# Fitting a nanobody to a UPF0102 protein

Our target is KHW56_06805, a UPF0102 family protein from Bacillota. Its site combines one face of a helix with the loop and strand that follow it.

Here is the target: MNALGRFGEDHAARWLQESGCTVLERGWRFGHGEIDLIILDGEDLAFVEVKTRSPDYLVRPAEAVGPAKRRKLIETALYYTMEHPEYSGYQPRFDVMEIVAQPADGSWSILEQTYWKGAFDVNGSL

And here is our starting nanobody, numbered sequentially rather than by an antibody scheme: QVQLQESGGGLVQAGGSLRLSCAASGSTDELMVYGWYRQAPGKEREFVATIFGETDHGYADSVKGRFTISRDNAKNTVYLQMNSLKPEDTAVYYCAVLDFGLGGGIRNYFYWGQGTQVTVSS

Folding the sequences together gives this model.
């Protein structure tokens, strides 16, 4: 993960925590799968994909979460759920957070942020 | 709903083998995902292995290479083959099934068996 992506993930985790969510995991891995953030949002167990880009992109990052990536995320989330049966009774949710940032003073400056709760579901993906 | 019955537990010498069975009855179709868990005295329950679909499975690091999960759909039965057993494998082993919430506001629910004791002597 490059410096821009690391910045975006760090920002997302902080923003979600300040928004009242509980951040359970960052960069959780199982086999070849990885989930950027796993959070509790009330009664929802949410698996968050963080997409960070520069402002000169012509294609929105949300459009880049294709069927194969969705299938991998759902599979990885299922392993997490089986490893953590204490979250029985929670509703699974797949989210996308898009961050647009540019270099500023040796770091990054956020220009835009969009958070789609439930950006996709599991129908037909398993 | 789903009812689970474990069997195959017992006393075995270190280095030995056991095969646990979990017979499922009731509504066992669709997106049901099965797993094995264990709880040693004074410890929290821990994940052991999971199987979903025909070929997808996962294991806790502590049992990789020694334990194998499998299923027989004709018998609605899930198995845990335990080889090279160690004293630290001593625990009550539980079968569980996850009804993984798919689409539109469906919550995850776990259903548990009663457990079967496995004791590994040195």
């Amino acid at each position: 993960m490059n410096a821009l992506g690391r910045f975006g993930e760090d920002h997302a985790a902080r923003w979600l925590q300040e928004s009242g969510c509980t951040v359970l995991e960052r960069g959780w891995r199982f086999g070849h799968g990885e989930i950027d953030l796993i959070i509790l949002d009330g009664e929802d167990l949410a698996f968050v994909e963080v997409k960070t880009r520069s402002p000169d992109y012509l294609v929105r990052p949300a459009e880049a979460v294709g069927p194969a990536k969705r299938r991998k995320l759902i599979e990885t989330a299922l392993y997490y759920t089986m490893e953590h049966p204490e979250y029985s009774g929670y509703q699974p949710r797949f989210d996308v957070m898009e961050i647009v940032a540019q270099p500023a003073d040796g770091s990054w400056s956020i220009l835009e942020q969009t958070y789609w709760k439930g950006a996709f579901d599991v129908n037909g993906s398993l | 709903q789903v009812q689970l019955q474990e069997s195959g537990g017992g006393l075995v010498q270190a280095g030995g083998s056991l095969r646990l069975s979990c017979a499922a009855s009731g509504s066992t179709d669709e997106l049901m995902v099965y797993g094995w868990y264990r709880q040693a005295p004074g410890k929290e329950r821990e994940f052991v292995a999971t199987i979903f679909g025909e070929t997808d499975h996962g294991y806790a690091d502590s049992v990789k290479g020694r334990f194998t999960i499998s299923r027989d759909n004709a018998k609605n039965t899930v198995y845990l083959q335990m080889n090279s057993l160690k004293p630290e494998d001593t625990a009550v082993y539980y079968c569980a099934v996850l009804d993984f919430g798919l689409g539109g506001g469906i919550r995850n629910y776990f259903y548990w068996g009663q457990g079967t004791q496995v004791t590994v002597s040195s």

The target's helix presents L78, Y79, T81 and M82, a largely hydrophobic surface that the binder covers with its CDRs and framework. Next door, the binder's CDR3 runs along target S88 through P92, near the acidic E43, and also reaches target V122.

Every structure and binding effect we discuss comes from computation, not measurement. We compare each mutant with the baseline, the best design so far.

## Y109M/F110I

We begin in CDR3 with Y109M/F110I, which ranks far worse. In the baseline, binder Y109 rests on target G89, while F110 nestles among target T81, M82, P85 and S88. The mutant cannot be placed reliably, so its contacts are unknown. Losing that well-surrounded ring at 110 is a plausible cause, but either mutation could be responsible.

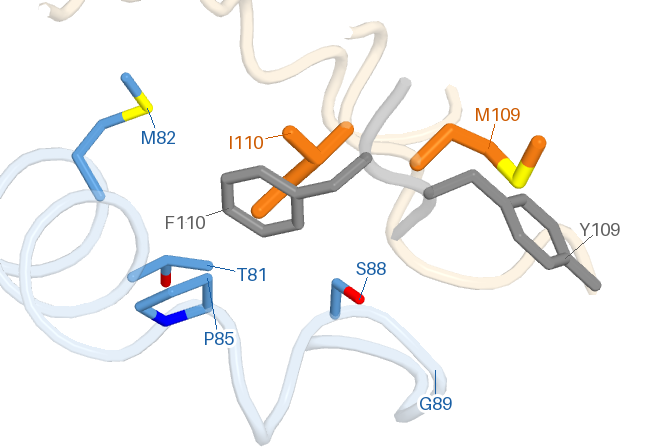
Y109M/F110I near target T81, M82, P85, S88 and G89, with old side chains gray, new ones orange and target residues blue. Dashes in these pictures mark polar contacts in a single prediction; the discussion ignores those that don't recur across predictions.

## N108V/F110Y

N108V/F110Y, also in CDR3, is predicted to be very harmful. Binder N108 normally pairs its backbone with that of target G89 and Y90, and again we get no trustworthy structure for the mutant. A branched valine might disturb this pairing, or the added hydroxyl at 110 might not fit where phenylalanine does.

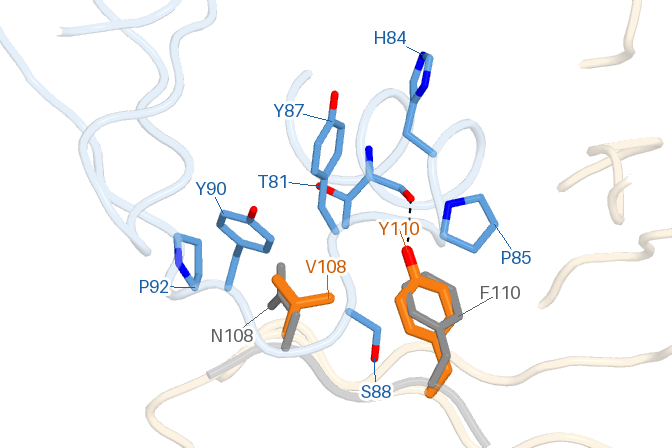
N108V/F110Y beside target T81, P85, S88, Y90 and P92.

## H57T/N108L

H57T/N108L changes CDR2 and CDR3, ranks better and becomes our baseline. Binder position 57 keeps its backbone hydrogen bond to target Y79. L108 preserves the backbone pairing and the contact with target P92, and now also lies against target T81 and Y90. That added nonpolar packing is the likelier source of the gain, although the mutations are not tested separately.

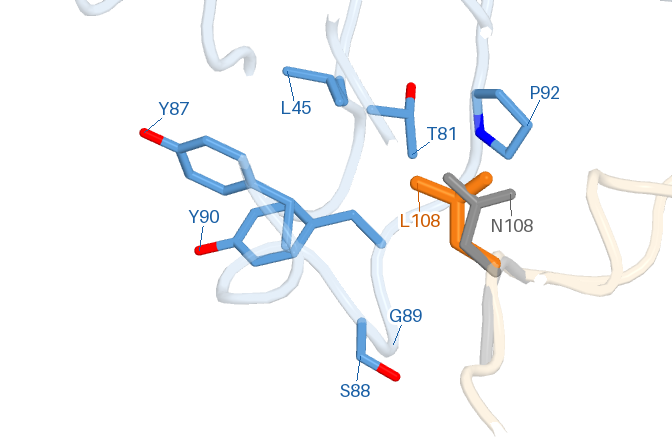
N108L among target T81, S88, G89, Y90 and P92.

## F100L/R107I

Now take F100L/R107I in CDR3, which is expected to hurt badly. Binder F100 spans target L78, T81, P92 and F94, whereas leucine reaches only L78. Binder R107 forms a salt bridge with target E43 and a hydrogen bond to the G89 backbone; isoleucine can supply neither and simply rests on G89. Both losses probably matter.

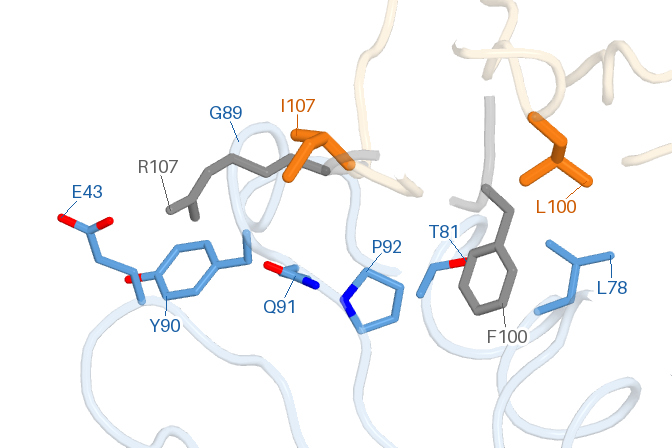
F100L/R107I with target E43, L78, T81, G89 and P92.

## G35I/R107Y

G35I/R107Y, in CDR1 and CDR3, ranks far below the baseline. Binder G35 only grazes target M82, and there may be little room for isoleucine. Tyrosine at 107, meanwhile, lacks the charge that complements target E43. With no dependable placement of this mutant, both explanations remain guesses.

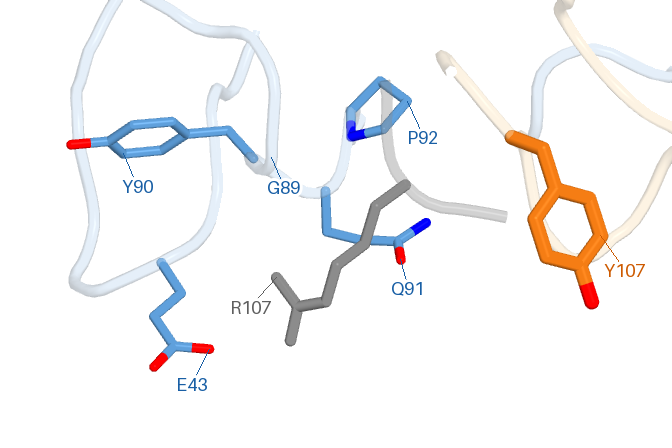
R107Y laid onto the baseline's pose, near target E43 and G89 through P92.

## T57M/G101I

T57M/G101I, in CDR2 and CDR3, is predicted to be harmless but no improvement, so the baseline stays. Binder M57 bonds to target Y79 through its backbone, just as histidine and threonine do, which may explain the tolerance there. I101 gains only glancing contact with target P92 and N123, while binder F100 and L108 each give up some packing.

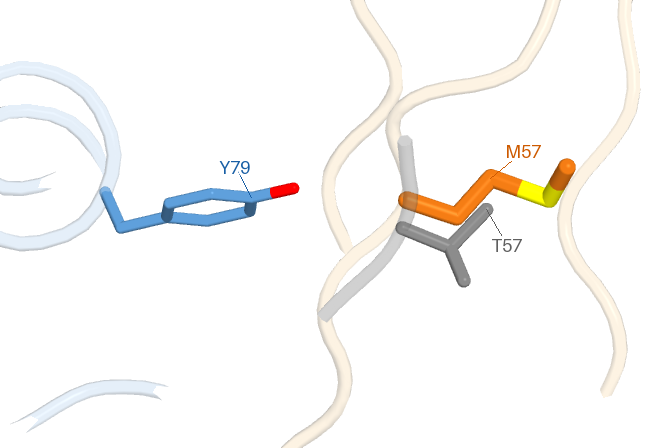
T57M next to target Y79.

## M32N/V33A

Moving to CDR1, M32N/V33A is expected to help, and we carry both mutations forward. Neither methionine nor asparagine at 32 holds a steady contact, and A33 keeps target M82 while losing L78, so the local contacts don't explain the gain. Elsewhere, binder F100 picks up the target's F47, L108 picks up target S88, and Y109 meets target G89. Perhaps smaller CDR1 side chains let CDR3 settle more closely.

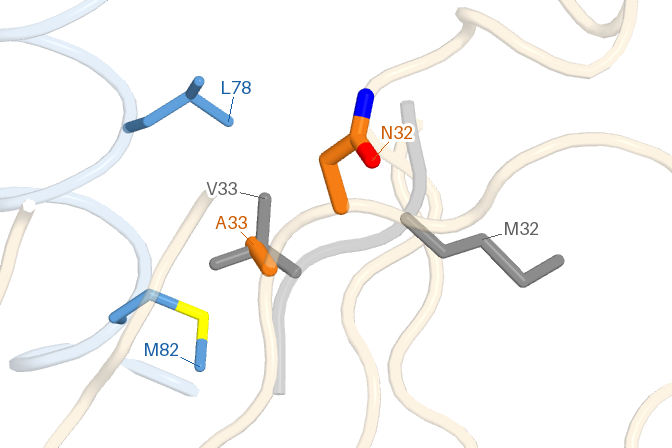
M32N/V33A with target L78 and M82.

## I106V/R107Q

The CDR3 mutant I106V/R107Q ranks worse. Binder position 106 skims target Q91 and P92 with either side chain. Q107 retains the hydrogen bond to the target's G89 backbone and much of arginine's packing, but loses the salt bridge to E43. That suggests the charge itself is useful, though some neighboring contacts shift too.

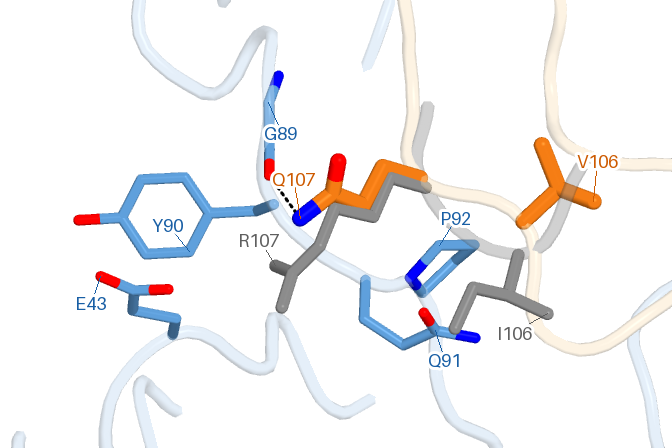
I106V/R107Q beside target E43 and G89 through P92.

## G35N/Y109V

With G35N/Y109V, in CDR1 and CDR3, the design ranks much worse. Binder N35 does press against target M82, but V109 leaves target G89 and only brushes S88. Its neighbor L108 also loses packing against target S88 and Y90. A new contact evidently needn't pay off, perhaps because this stretch of CDR3 loosens at the same time.

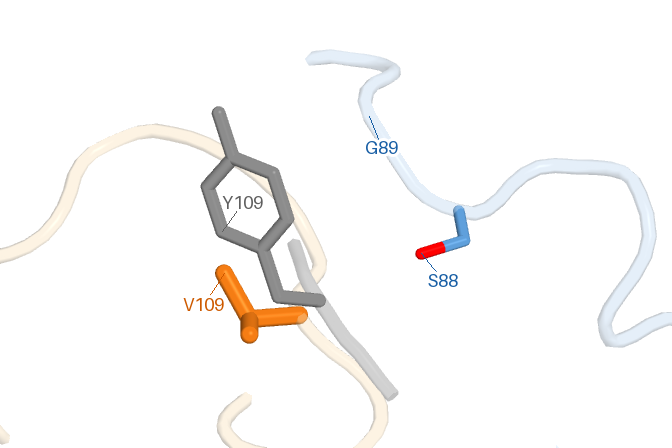
Y109V near target S88 and G89.

## Y34W/T50Y

Y34W/T50Y enlarges residues in CDR1 and CDR2 and is predicted to be harmful. Binder position 34 remains at the fringe of target M82. Y50 keeps threonine's contacts with target Y79 and M82 and adds target F30, while the binder's framework F47 loses M82. The cost could come from the bulky tryptophan or from the tyrosine; the contacts don't settle it.

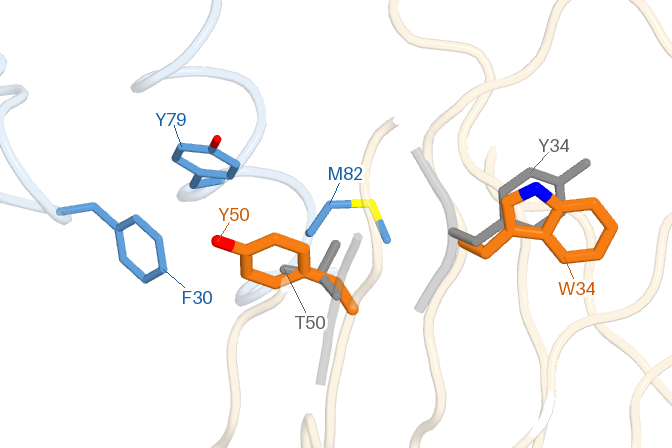
Y34W/T50Y with target F30, Y79 and M82.

## T50F/L102Q

T50F/L102Q, in CDR2 and CDR3, ranks better and gives us a new baseline. Binder F50 lays a nonpolar ring against target F30, Y79 and M82. Q102 still contacts target V122, as leucine does, but adds a hydrogen bond to its backbone and uses its own backbone to bond with target N123. Binder D56 also gains a hydrogen bond to target Y79.

Remember that tyrosine at 50 reaches the same residues in a mutant that ranks worse. Reaching target F30 is therefore no guarantee, and the difference may lie in the hydroxyl or in the partner mutations.

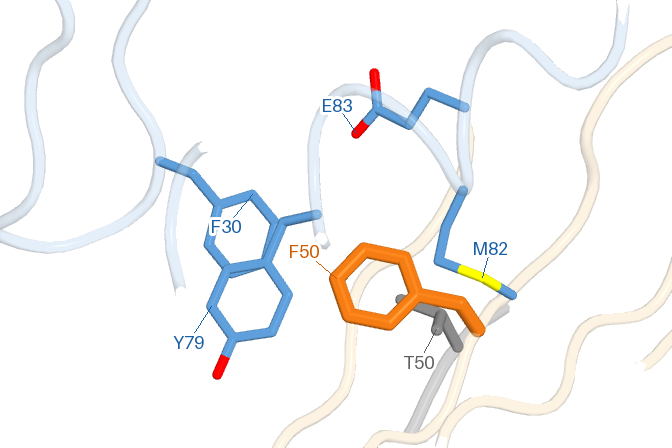
T50F among target F30, Y79, M82 and E83.

## A33V/F100D

A33V/F100D restores the CDR1 valine and puts an acid in CDR3, and is expected to hurt severely. By now binder F100 touches target A77, L78, T81, P92, F94 and V122. The mutant has no convincing bound arrangement. Since earlier baselines accommodate V33, we suspect the aspartate, which brings a charge into a mostly hydrophobic pocket.

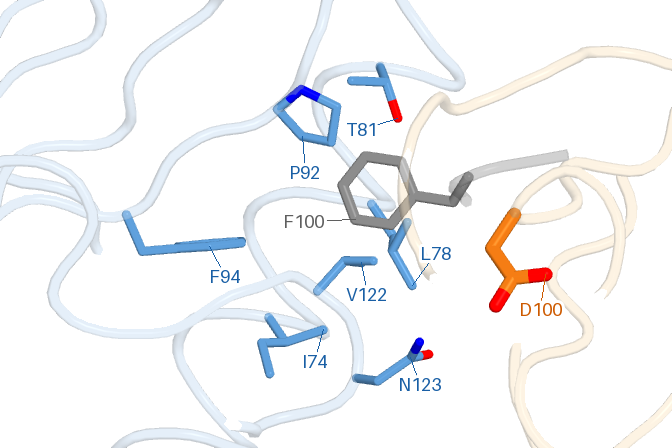
F100D amid target L78, T81, P92, F94 and V122.

## F52V/I106L

F52V/I106L, in CDR2 and CDR3, ranks about level with the baseline and is not kept. The smaller V52 still meets target L78 and Y79, so a ring seems optional there. At binder position 106, packing against target Q91 fades to a light touch, while binder L98 gains target L78.

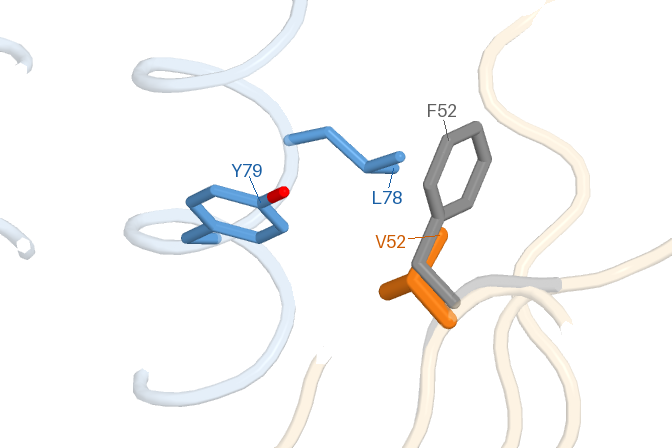
F52V against target L78 and Y79.

## G101E/Y109R

Adding charges to CDR3 with G101E/Y109R is expected to hurt. Both positions stay marginal, 101 near target V122 and 109 near target S88. But binder F100 and Q102 lose their packing on V122, and Q102 loses its hydrogen bond there. Replacing the flexible glycine may reshape the loop, although isoleucine is tolerated at 101 in an earlier design lacking Q102.

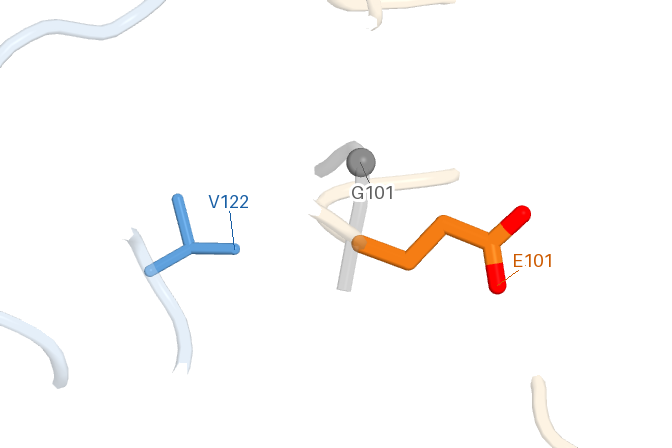
G101E near target V122.

## F50V/R107W

F50V/R107W, in CDR2 and CDR3, is predicted to be strongly harmful. Binder V50 keeps target Y79 and M82 but falls short of F30. W107 rests on target G89 without arginine's salt bridge or hydrogen bond. Binder D56 and F100 lose contacts too, and gains at Y37 and I106 apparently cannot compensate.

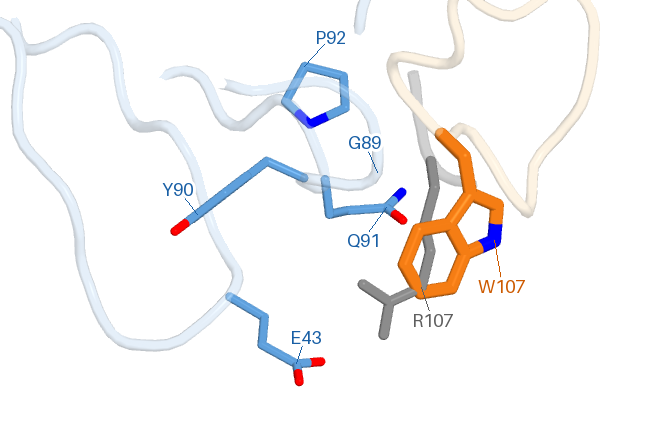
R107W beside target E43 and G89 through P92.

## H57T/N108L, M32N/V33A and T50F/L102Q together

Our best design carries these three pairs of mutations. It ranks far better than the starting nanobody, and its interface is predicted with confidence.

Here is its sequence: QVQLQESGGGLVQAGGSLRLSCAASGSTDELNAYGWYRQAPGKEREFVAFIFGETDTGYADSVKGRFTISRDNAKNTVYLQMNSLKPEDTAVYYCAVLDFGQGGGIRLYFYWGQGTQVTVSS

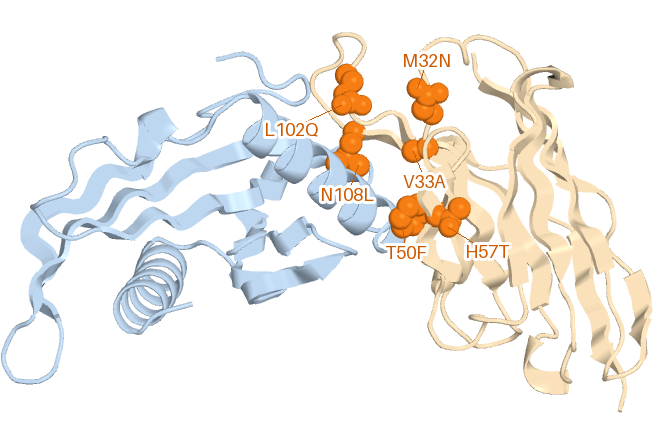
The whole final complex, with the target pale blue, the binder pale orange and side chains that differ from the start as orange spheres.

So what does this target want? On the helix, the predictions favor hydrophobic cover. Binder F100 bridges target L78 and T81 to P92 and F94, F110 sits between target M82 and S88, and F50 extends to target F30. Framework Y37, F47 and W112 complete the binder's surface, and a small A33, paired with N32, appears to suit it.

Along the target's loop and strand, they favor leucine at binder position 108, combining backbone pairing with packing, and arginine at 107, opposite target E43. Glutamine at 102 offers a hydrogen bond to the target's V122 backbone. Binder positions 52, 57 and 106 look more forgiving.

Because the mutations come in pairs, each single preference is an inference. Still, the predictions argue against shrinking or charging binder F100, removing the positive charge at 107, replacing Y109 or F110, and adding bulk at 34 or 35.